# Fitting a minibinder to MraZ

The binder covers a largely helical surface of MraZ, a transcriptional regulator from Desulfocurvibacter africanus. Two of the target's helices, its N-terminus and nearby loops supply a mix of nonpolar and charged side chains. Facing them are the second and third helices of a 94-residue minibinder.

Target sequence: MFRGRSLRNIDAKGRLMIPPEFRDQVIAAAPEGKLVLTNYDEAISCYPLSAWEEIELKLSQLKNPPLKVRTFLRFFLGGAQEVTLDSQGRILVPPTLREYAGLDKELYLVGMGVKFEIWDKSRHDEQILSQVHEDCSEAIAATGIEVSL

Starting binder: HYYPNMESAERGLERLLRAVRALLAEVRREGGSPAIEALLERDEERVEQFLAAARAGEVSLRLVQEFLWWQGRYFDFLRREHRRDRRRRRRRRQ

Predicted complex (target, then binder):
Amino acid sequence: MFRGRSLRNIDAKGRLMIPPEFRDQVIAAAPEGKLVLTNYDEAISCYPLSAWEEIELKLSQLKNPPLKVRTFLRFFLGGAQEVTLDSQGRILVPPTLREYAGLDKELYLVGMGVKFEIWDKSRHDEQILSQVHEDCSEAIAATGIEVSL
Amino acid sequence: HYYPNMESAERGLERLLRAVRALLAEVRREGGSPAIEALLERDEERVEQFLAAARAGEVSLRLVQEFLWWQGRYFDFLRREHRRDRRRRRRRRQ
């Protein structure tokens, strides 16, 4: 599974070096080195192909979803683009996804279990780090999951 | 399913391969979903190739452990989808 956070740079062509630990997870999940990238939560969500296939199959089972769900599916599935690790461990981040996430130069890659996320560093610092002070223990417990943090 | 060494990890790959083959045979015998069948055929090939690479010393223990975690998870997903599809087929016949 994808764990941890790392600082990376994206070049002017949209090429991004994937950390060795994340490359190993991608290969373990999808030996062909295939990822699916899509827009989500003002960032880019990155799934190894096997994790994406699971999501895609589950979502395909929705029958006559309401407009709100159909709008989300158009955004989430419609924004999805497949990329492949090259021989040097890089991916090319599609221009439309770079625009959506507001990517400049410095990025955080954030492990999120079966996916990782690509965040513009300034956006990450503003939206995540500035808001991390709240204790979420009660909110987590309300879901029925008990964990000591 | 903890794999402390390469020998145990190879046995884990062998068990996973048997499980994938068994489910694939079940799907074929029952005339199950062509999509699930195709994904299981791909998974069989992937596990076979990875087991061969592990036996040849071409992959690290850590990478085999990660592969087993990901592919075991994906196999469990396909198994659940097959069972769901089988229940749907039985309801439509009633």

All structures and rankings here are computed, and no affinity has been measured. Each round mutates the baseline, the best binder so far, and is compared with it.

## 1. R73->M

The binder's R73, in helix 3, forms a salt bridge with the target's E54 and packs against V114. With methionine, the design ranks lower. M73 only grazes V114 and has no charge to offer E54, which probably explains the drop.

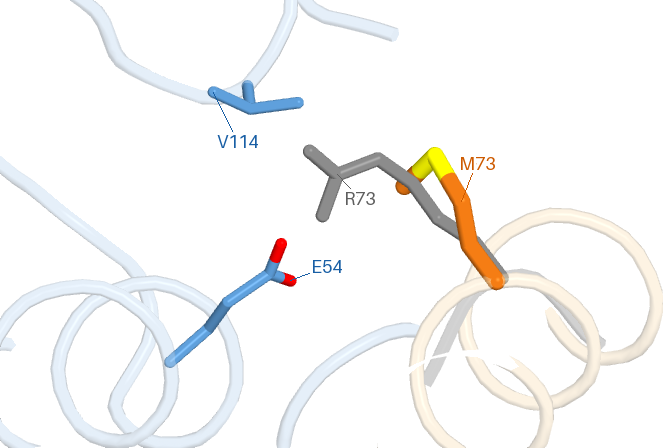
R73->M beside the target's E54 and V114, with the old side chain gray, the new one orange and target residues blue. The close-ups each come from a single predicted structure, whose polar contacts are dashed; a bond that most other predictions lack is treated as absent in the text.

## 2. R46->A

In helix 2, the binder's R46 lies against the target's P31 and pairs with E32. The predicted effect is strongly negative. No reliable docking emerges, plausibly because alanine has neither the reach nor the charge to hold this loop.

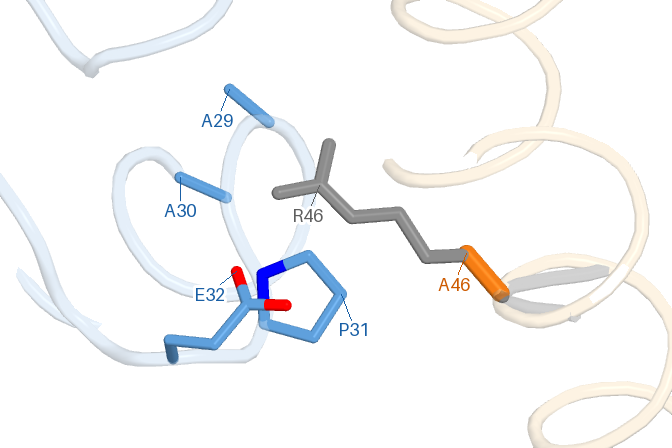
R46->A, overlaid on the baseline pose, near the target's A29, A30, P31 and E32.

## 3. R46->L, R62->Y and W70->E

Besides R46, this round changes helix 3's R62, paired with the target's D24, and W70, which nestles among the target's F2, A28, A29, P48 and V114 and hydrogen-bonds to Q25. The variant ranks far lower, and its placement is uncertain. A charge in that nonpolar pocket looks costly, but the three mutations cannot be separated.

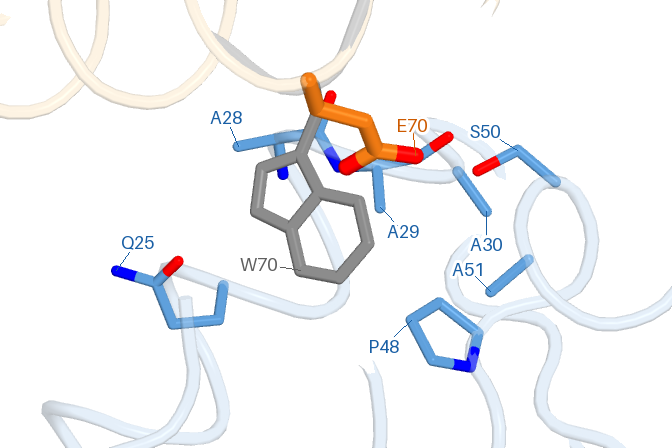
W70->E, overlaid on the baseline pose, near the target's Q25, A28, A29 and P48.

## 4. E66->A

The binder's E66, in helix 3, packs against and hydrogen-bonds to the target's Q25. The ranking hardly moves, so the baseline stays. A66 merely brushes Q25 and A28, suggesting that the hydrogen bond adds little.

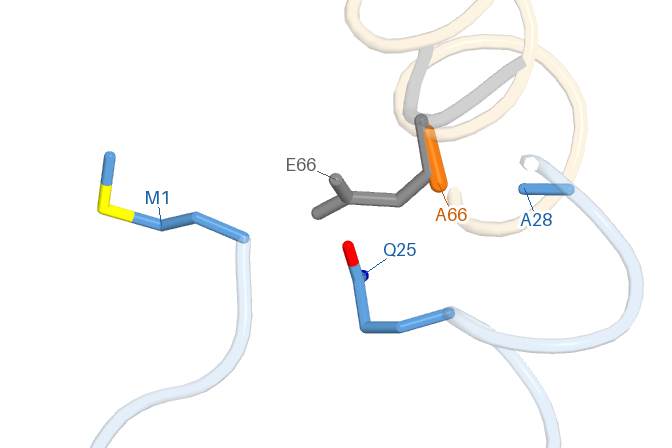
E66->A beside the target's M1, Q25 and A28.

## 5. W70->M

Here the binder's pocket-filling W70 changes alone, and the design ranks much lower. M70 keeps the target's A28 and A29 but loses F2, P48, V114 and the bond to Q25. New contacts from the binder's R46 and L63 do not compensate. A thin, flexible chain seems a poor substitute for the broad indole ring.

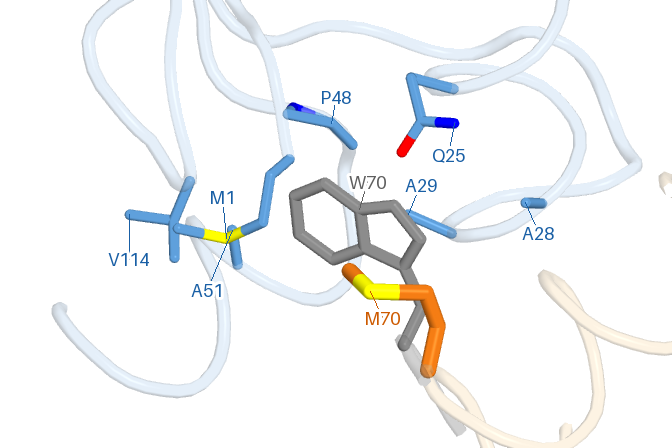
W70->M near the target's Q25, A28, A29, P48 and V114.

## 6. F67->L

F67, in the binder's helix 3, rests on the target's A28. Leucine has a large negative predicted effect. It still touches A28, and new packing appears along helix 2, but the binder's R46 loses the target's E32 and its R84 loses Q61. The cost may therefore be indirect.

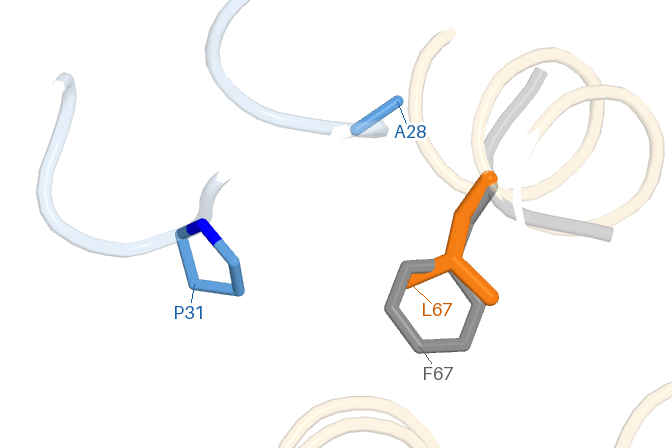
F67->L beside the target's A28 and P31.

## 7. F77->H

Further along helix 3, the binder's F77 lies across the target's E54, L57 and K58. This mutation ranks far lower. H77 touches the same residues, so the contacts do not explain the result. Perhaps a smaller, polar ring covers L57 and its neighbors' carbon chains less well.

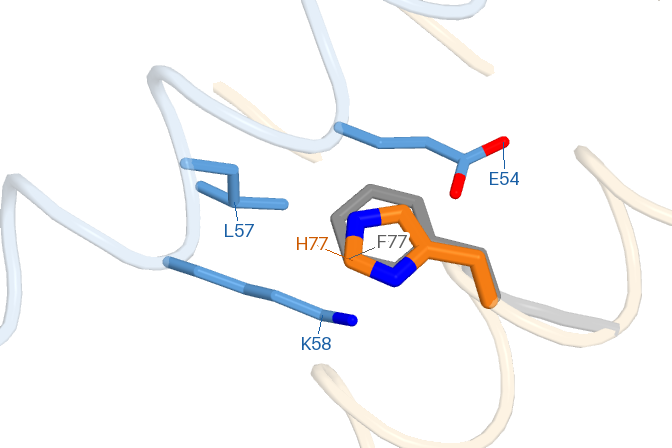
F77->H against the target's E54, L57 and K58.

## 8. L39->Y

The binder's L39, in helix 2, makes only glancing contact with the target's E53. The predicted effect is neutral, and leucine stays. Y39 packs against E53 and L57 and hydrogen-bonds to E56, while the binder's R84 leaves Q61. Added contacts need not improve a ranking.

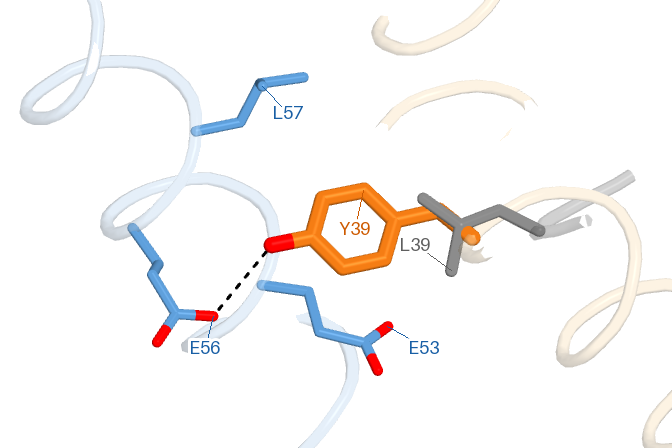
L39->Y beside the target's E53, E56 and L57.

## 9. R42->K, W70->Y and F77->A

The binder's R42, in helix 2, pairs with the target's E53, while W70 fills the pocket and F77 covers L57. Together the mutations rank far lower, with no dependable bound arrangement. Shrinking both aromatics could remove too much packing, though no single change is isolated.

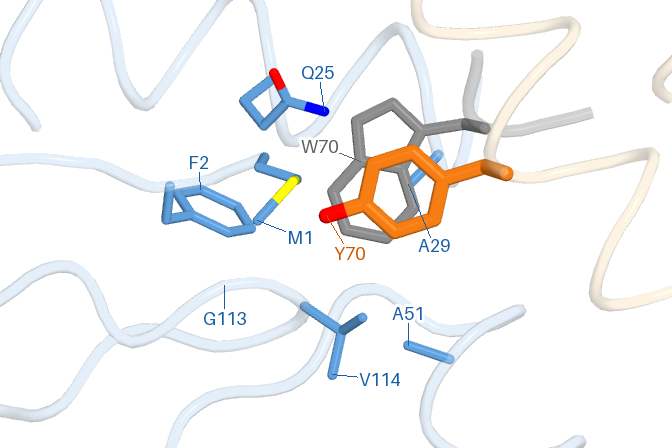
W70->Y near the target's F2, Q25, A29 and V114.

## 10. R62->K, Y74->F and R84->A

In the binder's helix 3, R62 pairs with the target's D24, Y74 packs against S50 and E53 and hydrogen-bonds to the latter, and R84 touches Q61. The combination ranks higher and becomes the baseline.

K62 and A84 make no lasting target contact, while F74 lies against S50, E53 and E54. The binder's L39 now packs against E53 and L57, and R42 against E53, although Q71 loses a hydrogen bond to the target's A28. Removing the hydroxyl may let helix 2 settle closer, but the credit belongs to the set.

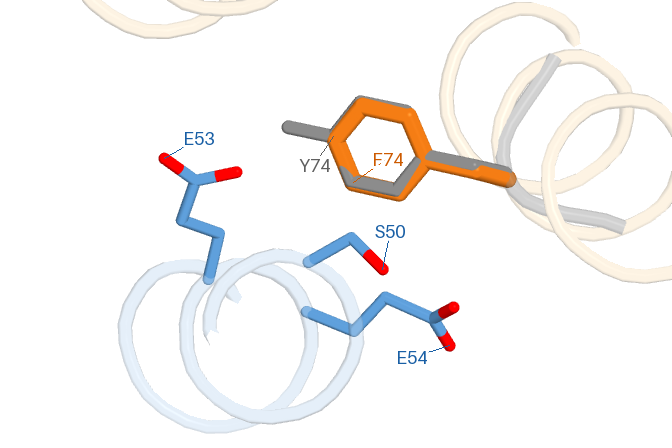
Y74->F against the target's S50, E53 and E54.

## 11. E81->L

In the new baseline, helix 3's E81 packs against the target's L57 and K58, forms a salt bridge with K58 and hydrogen-bonds to Q61. The predicted effect is sharply negative. L81 retains only L57, the binder shifts, and its L39 and R42 lose their new packing. The polar links likely hold this end in register.

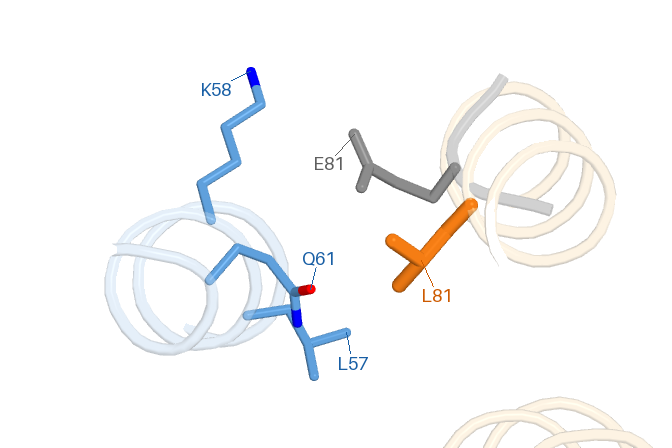
E81->L beside the target's L57, K58 and Q61.

## 12. F67->A

The binder's F67 now touches the target's A28 and P31. Alanine ranks higher and is carried forward. A67 keeps A28, the binder's F50 also reaches it, and Q71 regains its bond to the A28 backbone. The binder's R46 adds packing against the target's S50. A methyl group may leave its neighbors room to approach, though size cannot be the whole story, since leucine ranked far below phenylalanine.

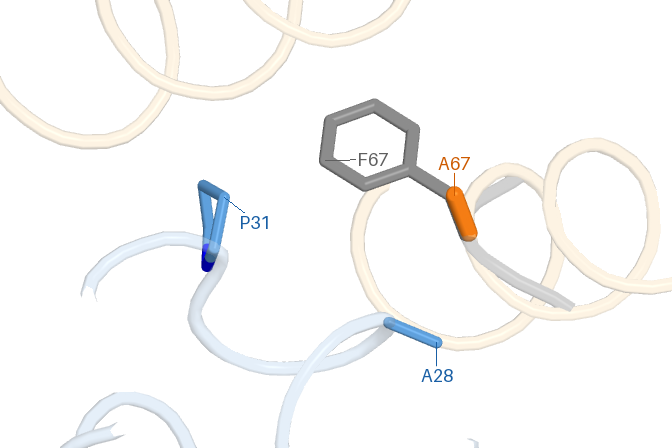
F67->A beside the target's A28 and P31.

## 13. A67->V

The binder's A67 sits against the target's A28. With valine there, the design ranks far lower. V67 still meets A28, but the binder's R46 loses the target's E32 and S50, and L39 loses L57. Leucine also broke the E32 salt bridge, suggesting that branched aliphatic side chains here disturb how helix 2 sits.

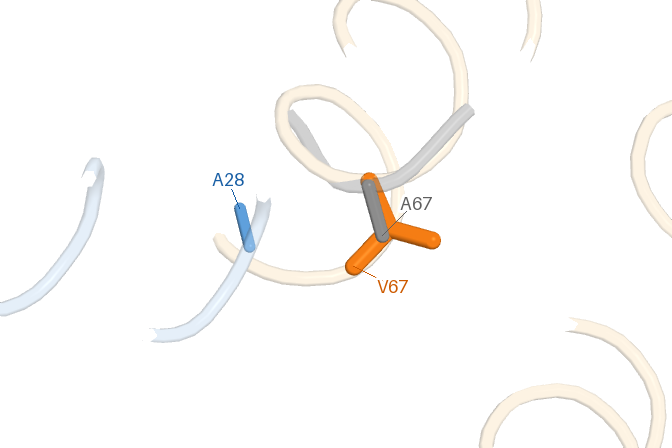
A67->V against the target's A28.

## 14. L39->I, W70->M and E81->L

The binder's L39 packs against the target's E53 and L57, W70 occupies the pocket, and E81 holds K58 and Q61. The predicted effect is strongly negative, and the docking is unresolved. W70->M and E81->L each ranked far lower alone, so little can be concluded about isoleucine.

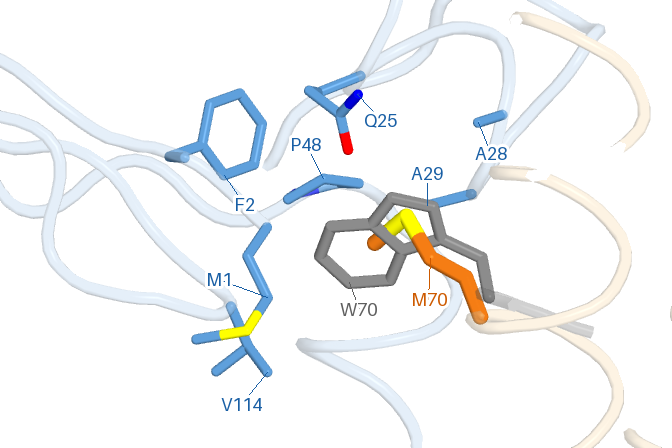
W70->M near the target's F2, A28, A29, P48 and V114.

## 15. R46->H

By now the binder's R46 packs against the target's P31 and S50 and forms salt bridges with E32 and E53. Histidine ranks much lower, with no trustworthy placement. Like alanine, it is shorter than arginine and normally uncharged, so it probably cannot link these glutamates.

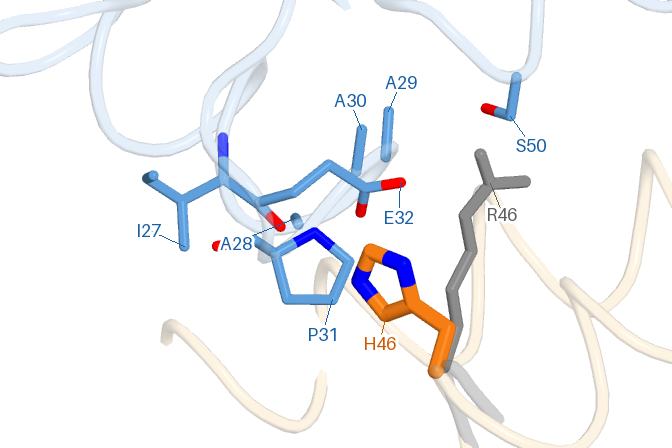
R46->H, overlaid on the baseline pose, near the target's P31, E32 and S50.

## 16. S8->D, A38->R and F50->V

The binder's S8 (helix 1) and A38 (helix 2) make no persistent target contact, while F50 (helix 2) rests on the target's A28 and P31. The ranking is essentially unchanged, and the baseline stands. D8 and R38 also stay clear, V50 skims P31, and the binder's Q49 moves against that proline, perhaps replacing some lost packing.

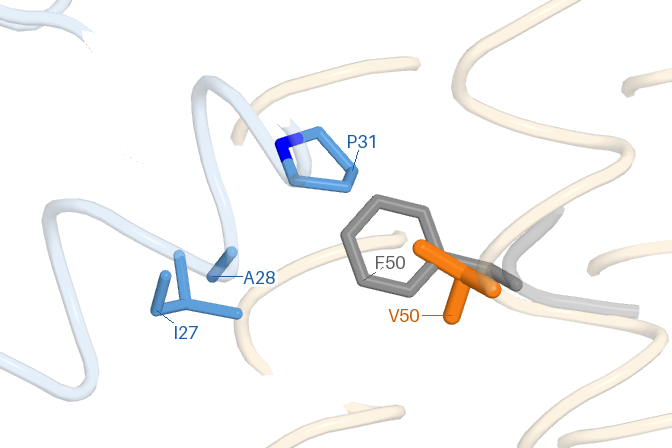
F50->V beside the target's I27, A28 and P31.

## 17. E66->A

In this baseline, the binder's E66 still hydrogen-bonds to the target's Q25. The predicted effect is again negligible, and glutamate is kept. A66 only grazes Q25 and A28, so the bond appears dispensable in both backgrounds.

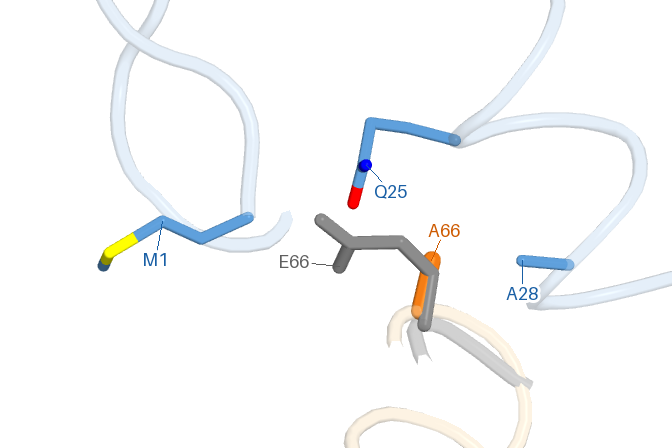
E66->A near the target's M1, Q25 and A28.

## What MraZ wants from a binder

The best design comes from round 12 and carries R62->K, F67->A, Y74->F and R84->A. It ranks far higher than the start, with a confidently predicted interface.

Final binder: HYYPNMESAERGLERLLRAVRALLAEVRREGGSPAIEALLERDEERVEQFLAAARAGEVSLKLVQEALWWQGRFFDFLRREHRADRRRRRRRRQ

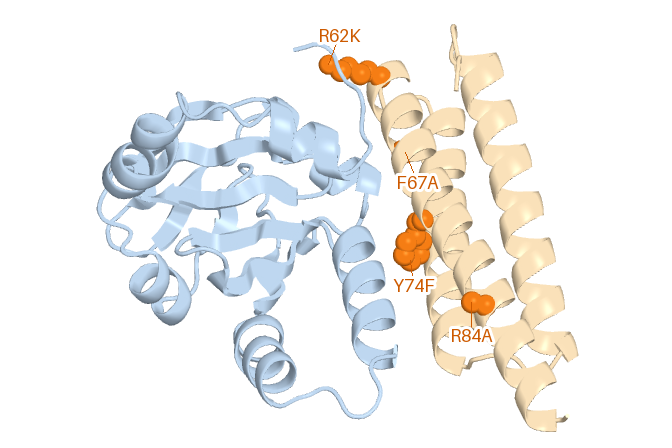
The final complex, with the target pale blue, the binder pale orange and side chains that differ from the start as orange spheres.

The predictions favor nonpolar packing supported by well-placed charges. The binder's position 70 needs tryptophan to fill the pocket around the target's F2, A28, A29, P48 and V114, and position 77 prefers phenylalanine over the target's L57. Arginine at 46 meets the target's E32 and E53, arginine at 73 meets E54, and glutamate at 81 meets K58 and Q61.

At binder position 67, opposite the target's A28, alanine ranks best of the residues tried. Phenylalanine at 74 is favored as part of a set with K62 and A84. The binder's E66 can give way to alanine, L39 tolerates tyrosine, and F50 tolerates valine in the combination tested.

The predictions argue against shrinking the binder's W70, putting histidine at 77, removing the charges at 46, 73 or 81, and placing leucine or valine at 67.